An antibody Fv against a bacterial RHS repeat protein

We started from an antibody Fv modelled across the strands and loops of its target, a bacterial RHS repeat domain-containing protein, or possibly one domain of it.

Target: DGRRQRYRYNAADELIAREDADGRETTYAYDRDGRLASIRVPATEHAPALVERYRWLADGRLASAGGADCEVRYT

Starting design: VH: QVQLVQSGAEVKKPGASVKVSCKASGYTFTNNLIHWVRQAPGQGLEWMGYILPLSGKTSYHQNFKDRVTMTRDTSISTAYMELSRLRSDDTAVYYCARESITPDNIAAWDIWGQGTTVTVSS VL: DIVMSQSPSSLSASVGDRVTITCKSSQSLLESLEKLNFLAWYQQKPGKSPKLLIYWASSRHSGVPDRFSGSGSGTDFTLTISSLQPEDFATYYCQQDAYIPTFGQGTKLEIK

A model of the two together, with the target as the first chain:
């Protein structure tokens, strides 16, 4: 059921995959600065794919996440 | 350079199995879904399934679910597609394709293998 | 499975023509979090693998000439070649991966 999760890491000890109890895998990608750049959940027979992207300012503050724009706070 | 290189052409008899390989280079193999697609002569493209090399997790189209097995060997950055109980209508070119995970083109299938022709003849 | 219907199935055109190919999906391809349409266009020449032209309905893949453009959202999508060149002779496919991936049946473009 929903109680078991599996976690996988790259050689830099960054989380790159998480499997939920129903077997769906979320993958995590990082930019060249080591900051989380995107998440992806693949489509299944019964559920559509999901994607969320993160954009970061040069100073490390979050610029946007998914469709939400954080830039209003920093302009 | 980023590329996917597939194994060579195969000729098989009905009832046999075929295992096509797809070797990745130029990127971190484990993080991108690898899709398998086939194309019968003069026909369109038909999705067969995917594998996530990181975990080995697969998803197969219902039409192939009982005959296809997708695997990988991460030590040599290679994905495999095996189709069993071959029929003459399995004659096709079989492609592997990488799904991008980078924010600029996430979910796009930006890299394709060159194709592997499988001929099933009685 | 999501049905992808392309139109036309084939066409002939002259160098310099503007060519339009349409693709309809049986369900919306708009992804809920990013608001992206997971619709791609591919070019395939005889004996070659498909080559990505357009992703997310309207984003041109690296190295693709700017005469290729994609448009549309939801269920209705269009690939446009603004000035046809001799090297554009090929078959074109739309494809979705908002759901279990499916392809349109293809549009064969012949140059007169």
């Amino acid at each position: 059921d929903g109680r078991r999760q599996r976690y996988r890491y790259n050689a830099a000890d960054e989380l790159i995959a998480r499997e939920d109890a129903d077997g769906r895998e979320t993958t995590y990608a990082y930019d060249r600065d080591g900051r989380l750049a995107s998440i992806r959940v693949p489509a299944t027979e019964h559920a559509p794919a999901l994607v969320e992207r993160y954009r970061w300012l040069a100073d490390g503050r979050l610029a946007s996440a998914g469709g939400a724009d954080c830039e209003v706070r920093y302009t | 350079q980023v590329q996917l290189v597939q194994s060579g052409a195969e000729v098989k008899k009905p009832g046999a199995s075929v295992k096509v390989s797809c070797k990745a280079s130029g990127y971190t193999f484990t993080n991108n879904l690898i899709h398998w697609v086939r194309q019968a002569p003069g026909q369109g493209l038909e999705w067969m399934g995917y594998i996530l090399p990181l975990s080995g997790k697969t998803s197969y189209h219902q039409n192939f679910k009982d005959r296809v097995t997708m695997t990988r060997d991460t030590s040599i950055s290679t994905a495999y597609m095996e189709l069993s109980r071959l029929r003459s209508d399995d004659t096709a070119v079989y492609y592997c394709a990488r799904e991008s995970i980078t924010p600029d083109n996430i979910a796009a299938w930006d890299i394709w293998g060159q194709g592997t022709t499988v001929t099933v003849s009685s | 499975d999501i049905v992808m219907s392309q139109s036309p199935s084939s066409l002939s055109a002259s160098v310099g023509d503007r060519v339009t190919i349409t693709c309809k999906s049986s369900q919306s391809l708009l992804e809920s979090l990013e608001k992206l349409n997971f619709l791609a266009w591919y070019q395939q020449k005889p004996g070659k693998s498909p080559k990505l032209l357009i992703y997310w309905a309207s984003s041109r893949h690296s190295g693709v000439p700017d005469r290729f453009s994609g448009s549309g959202s939801g269920t209705d999508f269009t690939l446009t070649i603004s000035s046809l060149q001799p090297e554009d002779f090929a078959t074109y496919y739309c494809q979705q991966d908002a759901y279990i991936p499916t392809f349109g049946q293809g549009t064969k473009l012949e140059i007169k």

Every structure and every change in binding here came from prediction, not measurement. Numbering runs sequentially along each chain; antibody residues carry a VH or VL label, and unlabelled residues are the target's.

The second VH loop lay against Arg8, Ile16 and Glu25, while VH Glu99 formed a salt bridge with Arg40. The first VL loop covered the strand from Leu50 to Arg53, and the third met the target loop around Thr44 and Pro48. This design was our first baseline, the best design so far against which a trial was judged.

The first trial changed VH tyrosine 50, which rested on Pro42, to isoleucine. The predicted effect on binding was neutral, and the baseline stayed. Isoleucine only grazed Pro42, and contacts elsewhere came and went, perhaps cancelling out.

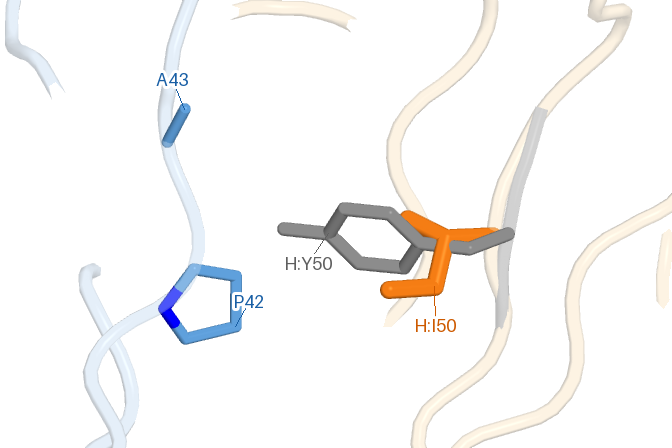
VH tyrosine 50 (gray) to isoleucine (orange), with the target's Pro42 and Ala43 in blue. Only one of the repeated predictions is pictured each time, with dashes for its possible hydrogen bonds; only those that persist from model to model count as bonds in the text.

Next came VL leucine 36 to glutamine, where the leucine just brushed Arg53. Honestly, this mutant looked like a step backward in the prediction, and it was dropped. It could not be placed reliably on the target, so contacts offered no explanation.

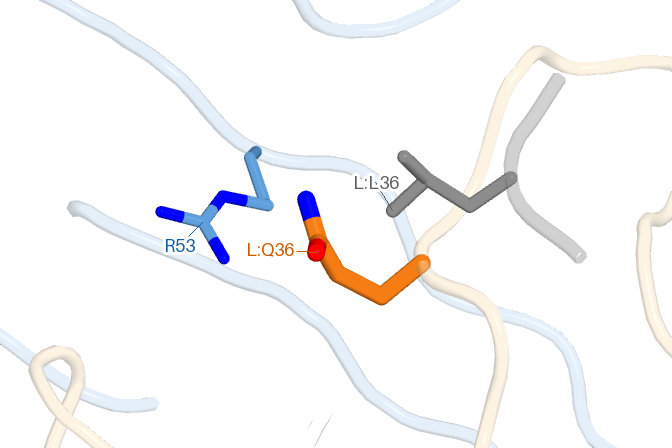
VL leucine 36 to glutamine, beside Arg53.

VL leucine 33, lying against Leu50, then went to isoleucine. This variant's affinity was estimated to be higher than the baseline's, and it became the new baseline. Isoleucine kept Leu50 and added Glu52, while VH Lys57 picked up Glu25. Branching nearer the backbone may have fitted this strand better.

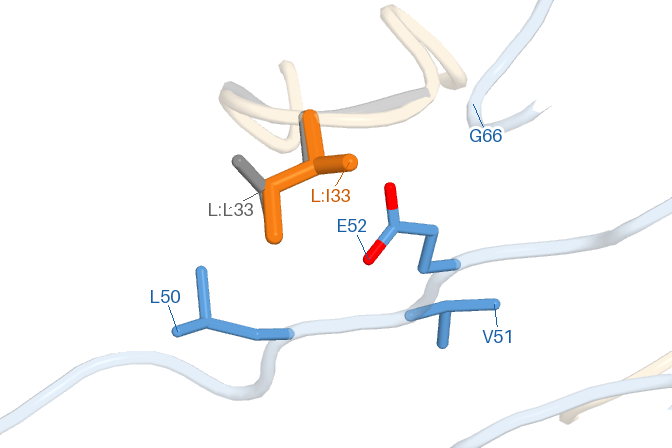
VL leucine 33 to isoleucine, with Leu50, Val51 and Glu52.

VH isoleucine 101 to asparagine replaced a residue that touched Ala29 and hydrogen-bonded through its backbone to Ser38. The computed effect was neutral, so isoleucine stayed. Asparagine lost Ala29 but kept the backbone bond, suggesting that the side-chain contact mattered little.

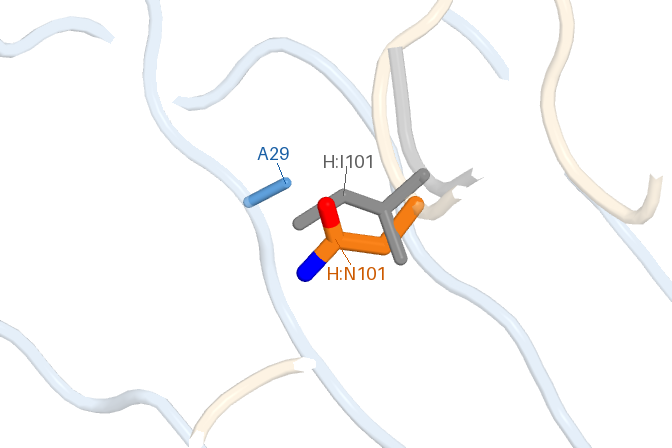
VH isoleucine 101 to asparagine, beside Ala29.

Now consider VL glutamate 34 to glutamine. The glutamate sat against Val51, Glu52, Arg53 and Gly66, holding Arg53 by a salt bridge and a hydrogen bond to its backbone. In the model, this mutant looked like a big step backward, and it was discarded. No dependable binding arrangement emerged. Glutamine is nearly the same shape but uncharged, so losing the charge opposite Arg53 was the likely cause.

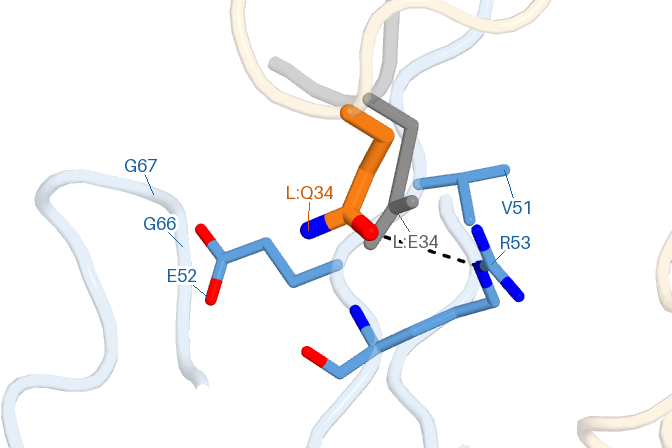
VL glutamate 34 to glutamine, with Val51, Glu52, Arg53 and Gly66.

Another trial returned to the fringe of Arg53, changing VL leucine 36 to tyrosine. Estimated affinity fell far below the baseline's, and leucine remained. The variant's placement was again uncertain. Since both an amide and an aromatic ring fared worse, leucine may have supported the loop's shape, though its slight target contact could not establish that.

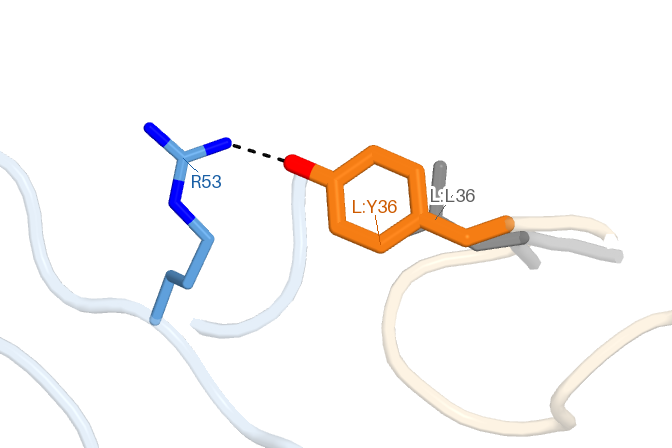
VL leucine 36 to tyrosine, beside Arg53.

VL phenylalanine 38, whose ring covered Val51, was changed to arginine. The predicted effect was strongly negative, and the substitution was dropped. There was no trustworthy structure to inspect, but putting a charge against nonpolar valine, with Arg40 nearby, was plausibly costly.

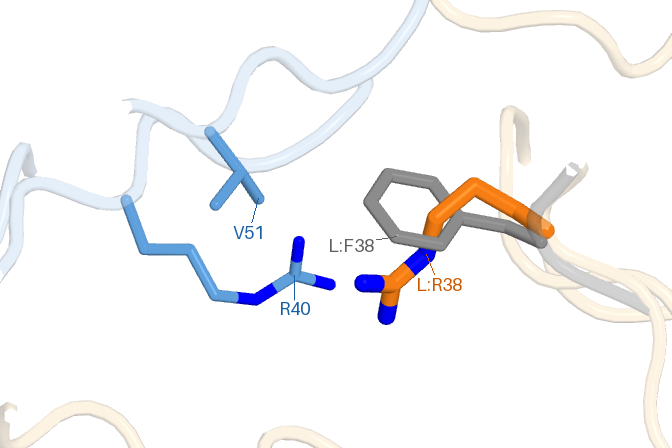
VL phenylalanine 38 to arginine, overlaid on the baseline's pose, with Arg40 and Val51.

Then came VH lysine 57 to histidine. The lysine formed a salt bridge with Glu19, hydrogen-bonded to the Gly23 backbone, and touched Gly23 and Glu25. Honestly, the prediction looked like a wash, and the baseline held. Histidine kept everything except the salt bridge, which therefore seemed dispensable.

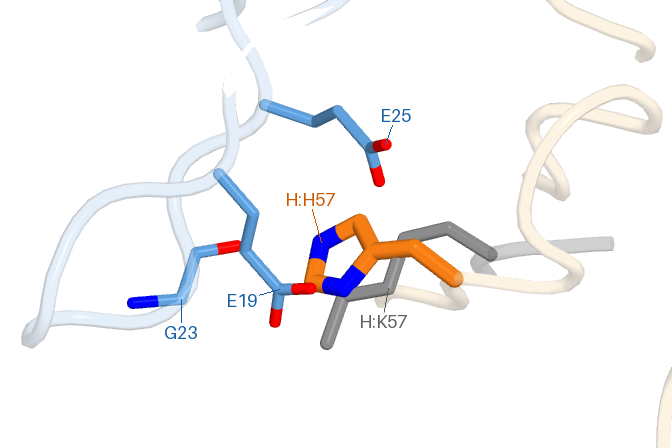
VH lysine 57 to histidine, with Glu19, Gly23 and Glu25.

VH isoleucine 106, tucked against Val51 and Arg53, went to tyrosine. This variant's affinity was estimated to be far lower than the baseline's, so it was set aside. The model found no convincing way to seat it. Perhaps the ring was too bulky for the space isoleucine filled.

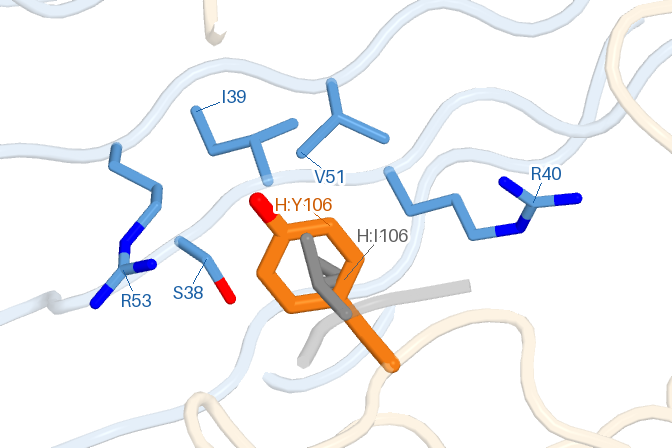
VH isoleucine 106 to tyrosine, with Ser38, Arg40, Val51 and Arg53.

VH leucine 54, which lay against Arg8 and Ile16, went to isoleucine. The predicted effect was strongly positive, giving us a new baseline. Isoleucine touched the same residues, while VH Ser55 lost its packing with Arg8 and VH Lys57 its packing with Gly23. The contacts did not explain the gain; a better local fit is only a guess.

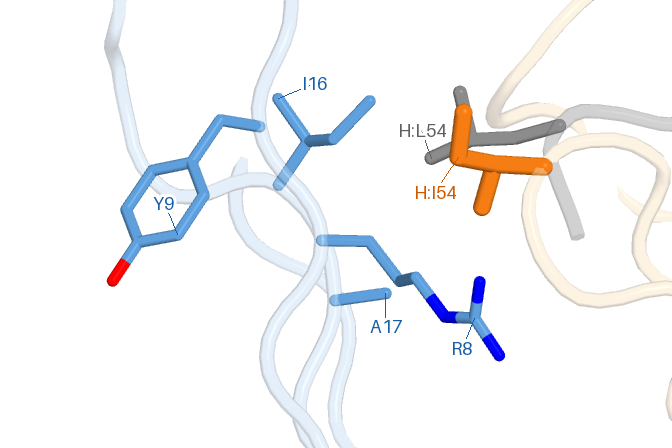
VH leucine 54 to isoleucine, with Arg8, Tyr9, Ile16 and Ala17.

Next was VL isoleucine 100 to leucine, where the old side chain touched Thr44. The modelled mutant looked like an improvement and was carried forward. Leucine spanned Ala43, Thr44 and Glu45, probably because its branch lies farther from the backbone. Across the interface, VH Thr30 met Ile16, and VH Asn31 touched Thr27 and hydrogen-bonded to the Ile16 backbone, so the benefit may have been partly indirect.

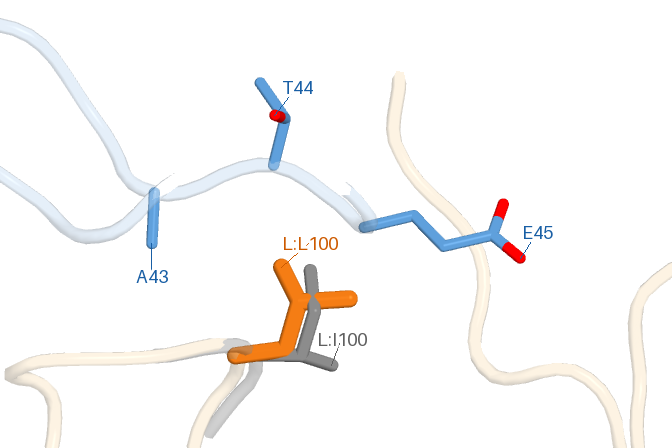
VL isoleucine 100 to leucine, with Ala43, Thr44 and Glu45.

VH leucine 52, now resting on Glu25 and Thr27, was changed to asparagine. Estimated affinity was lower than the baseline's, and leucine stayed. Asparagine hydrogen-bonded to Glu25 but gave up the packing, and those new VH Thr30 and VH Asn31 contacts disappeared. The polar bond apparently could not repay the losses.

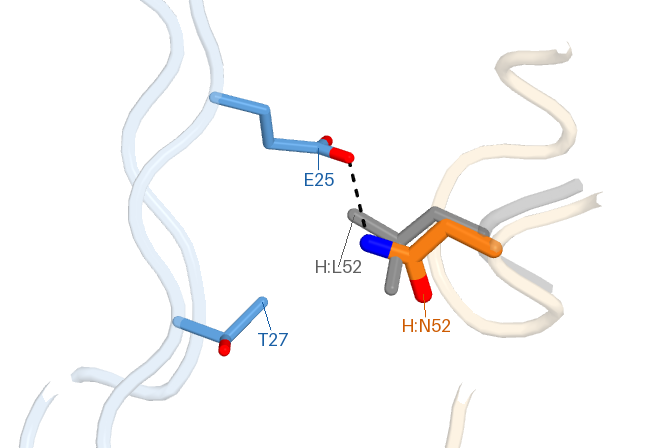
VH leucine 52 to asparagine, with Glu25 and Thr27.

VH isoleucine 101, still touching Ala29 and bonded to Ser38, then went to methionine. The computed effect was neutral, leaving the baseline unchanged. Methionine kept those contacts and reached Thr27, Tyr28 and Arg40, while VH Asn31 lost its bond to Ile16. As with asparagine, the backbone bond survived, and side-chain identity seemed secondary.

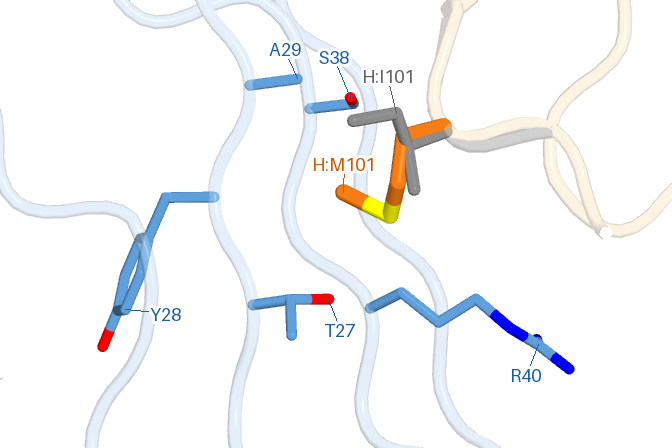
VH isoleucine 101 to methionine, with Thr27, Tyr28, Ala29, Ser38 and Arg40.

VH asparagine 31 to leucine replaced a residue that touched Thr27 and hydrogen-bonded to the backbones of Ile16 and Tyr28. This mutant looked like a wash in the prediction and was not kept. Leucine lay against Ile16 and Thr27 without those bonds, and some neighbouring contacts lapsed. Its nonpolar surface may have compensated.

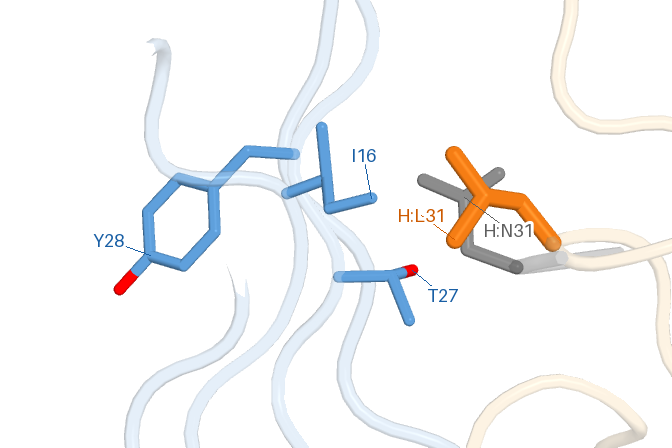
VH asparagine 31 to leucine, with Ile16, Thr27 and Tyr28.

Back over Glu25 and Thr27, a trial changed VH leucine 52 to threonine. Affinity was estimated to be lower, so the baseline stood. Threonine touched and hydrogen-bonded to Glu25 but missed Thr27, and the same VH Thr30 and VH Asn31 contacts vanished as with asparagine. Both results suggested that leucine's nonpolar reach helped seat this region.

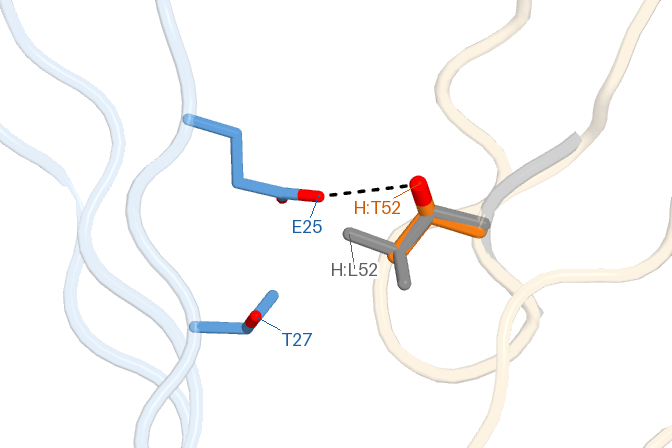
VH leucine 52 to threonine, with Glu25 and Thr27.

VH lysine 57, linked to Glu19 and the Gly23 backbone and lying against Glu25, went to serine. The predicted effect was neutral, and lysine remained. Serine kept only the Glu25 contact, implying that neither polar link contributed much, perhaps because water competed for them.

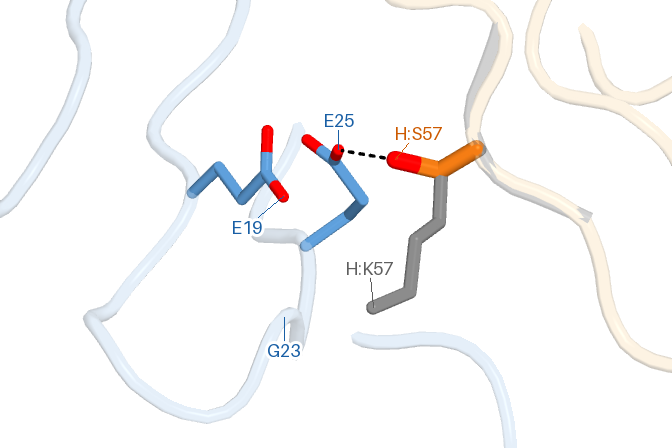
VH lysine 57 to serine, with Glu19, Gly23 and Glu25.

VL glutamate 31, which touched Leu50 and hydrogen-bonded to the Val51 backbone, went to methionine. Honestly, the modelled mutant looked like a large step backward, and it was rejected. Methionine touched only Ala49, and VH Thr30 and VH Asn31 lost contacts too. Glutamate's bond to the strand probably helped position the Fv.

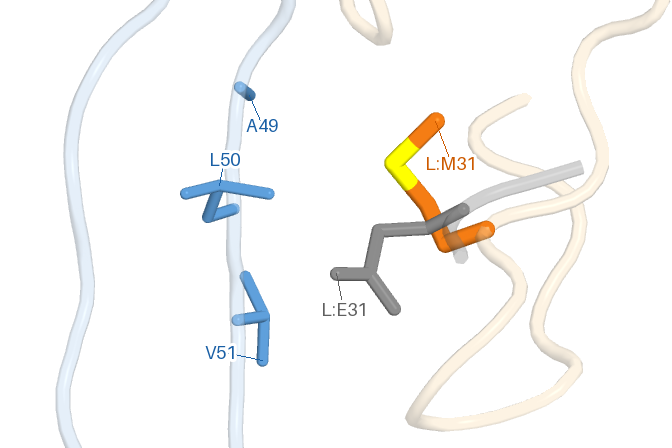
VL glutamate 31 to methionine, with Ala49, Leu50 and Val51.

The best design overall combined VL leucine 33 to isoleucine, VH leucine 54 to isoleucine and VL isoleucine 100 to leucine. It was predicted to bind far better than the start, with moderate confidence in its modelled interface.

Final design: VH: QVQLVQSGAEVKKPGASVKVSCKASGYTFTNNLIHWVRQAPGQGLEWMGYILPISGKTSYHQNFKDRVTMTRDTSISTAYMELSRLRSDDTAVYYCARESITPDNIAAWDIWGQGTTVTVSS VL: DIVMSQSPSSLSASVGDRVTITCKSSQSLLESIEKLNFLAWYQQKPGKSPKLLIYWASSRHSGVPDRFSGSGSGTDFTLTISSLQPEDFATYYCQQDAYLPTFGQGTKLEIK

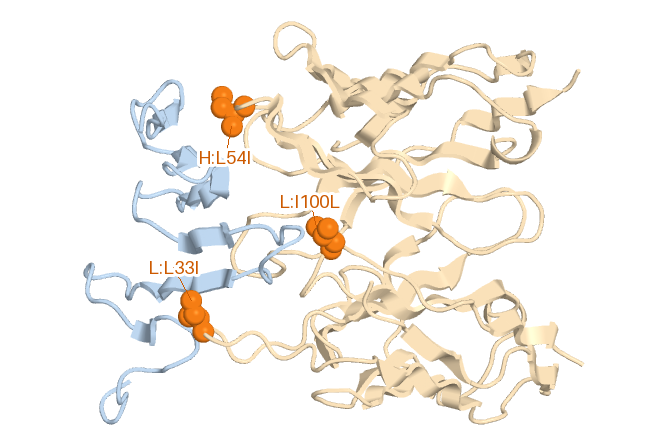
The final complex, with the target pale blue, the Fv pale orange and the substituted side chains as orange spheres.

So what does this target want? Along the strand from Leu50 to Arg53, the predictions favored a hydrogen-bonding glutamate at VL 31, a negative charge at VL 34, and nonpolar cover for Val51 from VL Phe38 and VH Ile106. They were also particular about aliphatic shape, preferring isoleucine at VL 33 and VH 54 and leucine at VL 100, and they favored keeping leucine at VH 52 and VL 36.

They tolerated the substitutions tried at VH 31, 50, 57 and 101, where extra contacts or a salt bridge brought no clear advantage. What they favored avoiding was a small polar residue at VH 52, a bulky ring at VH 106, glutamine or tyrosine at VL 36, a positive charge at VL 38, and the loss of either VL glutamate that held that strand.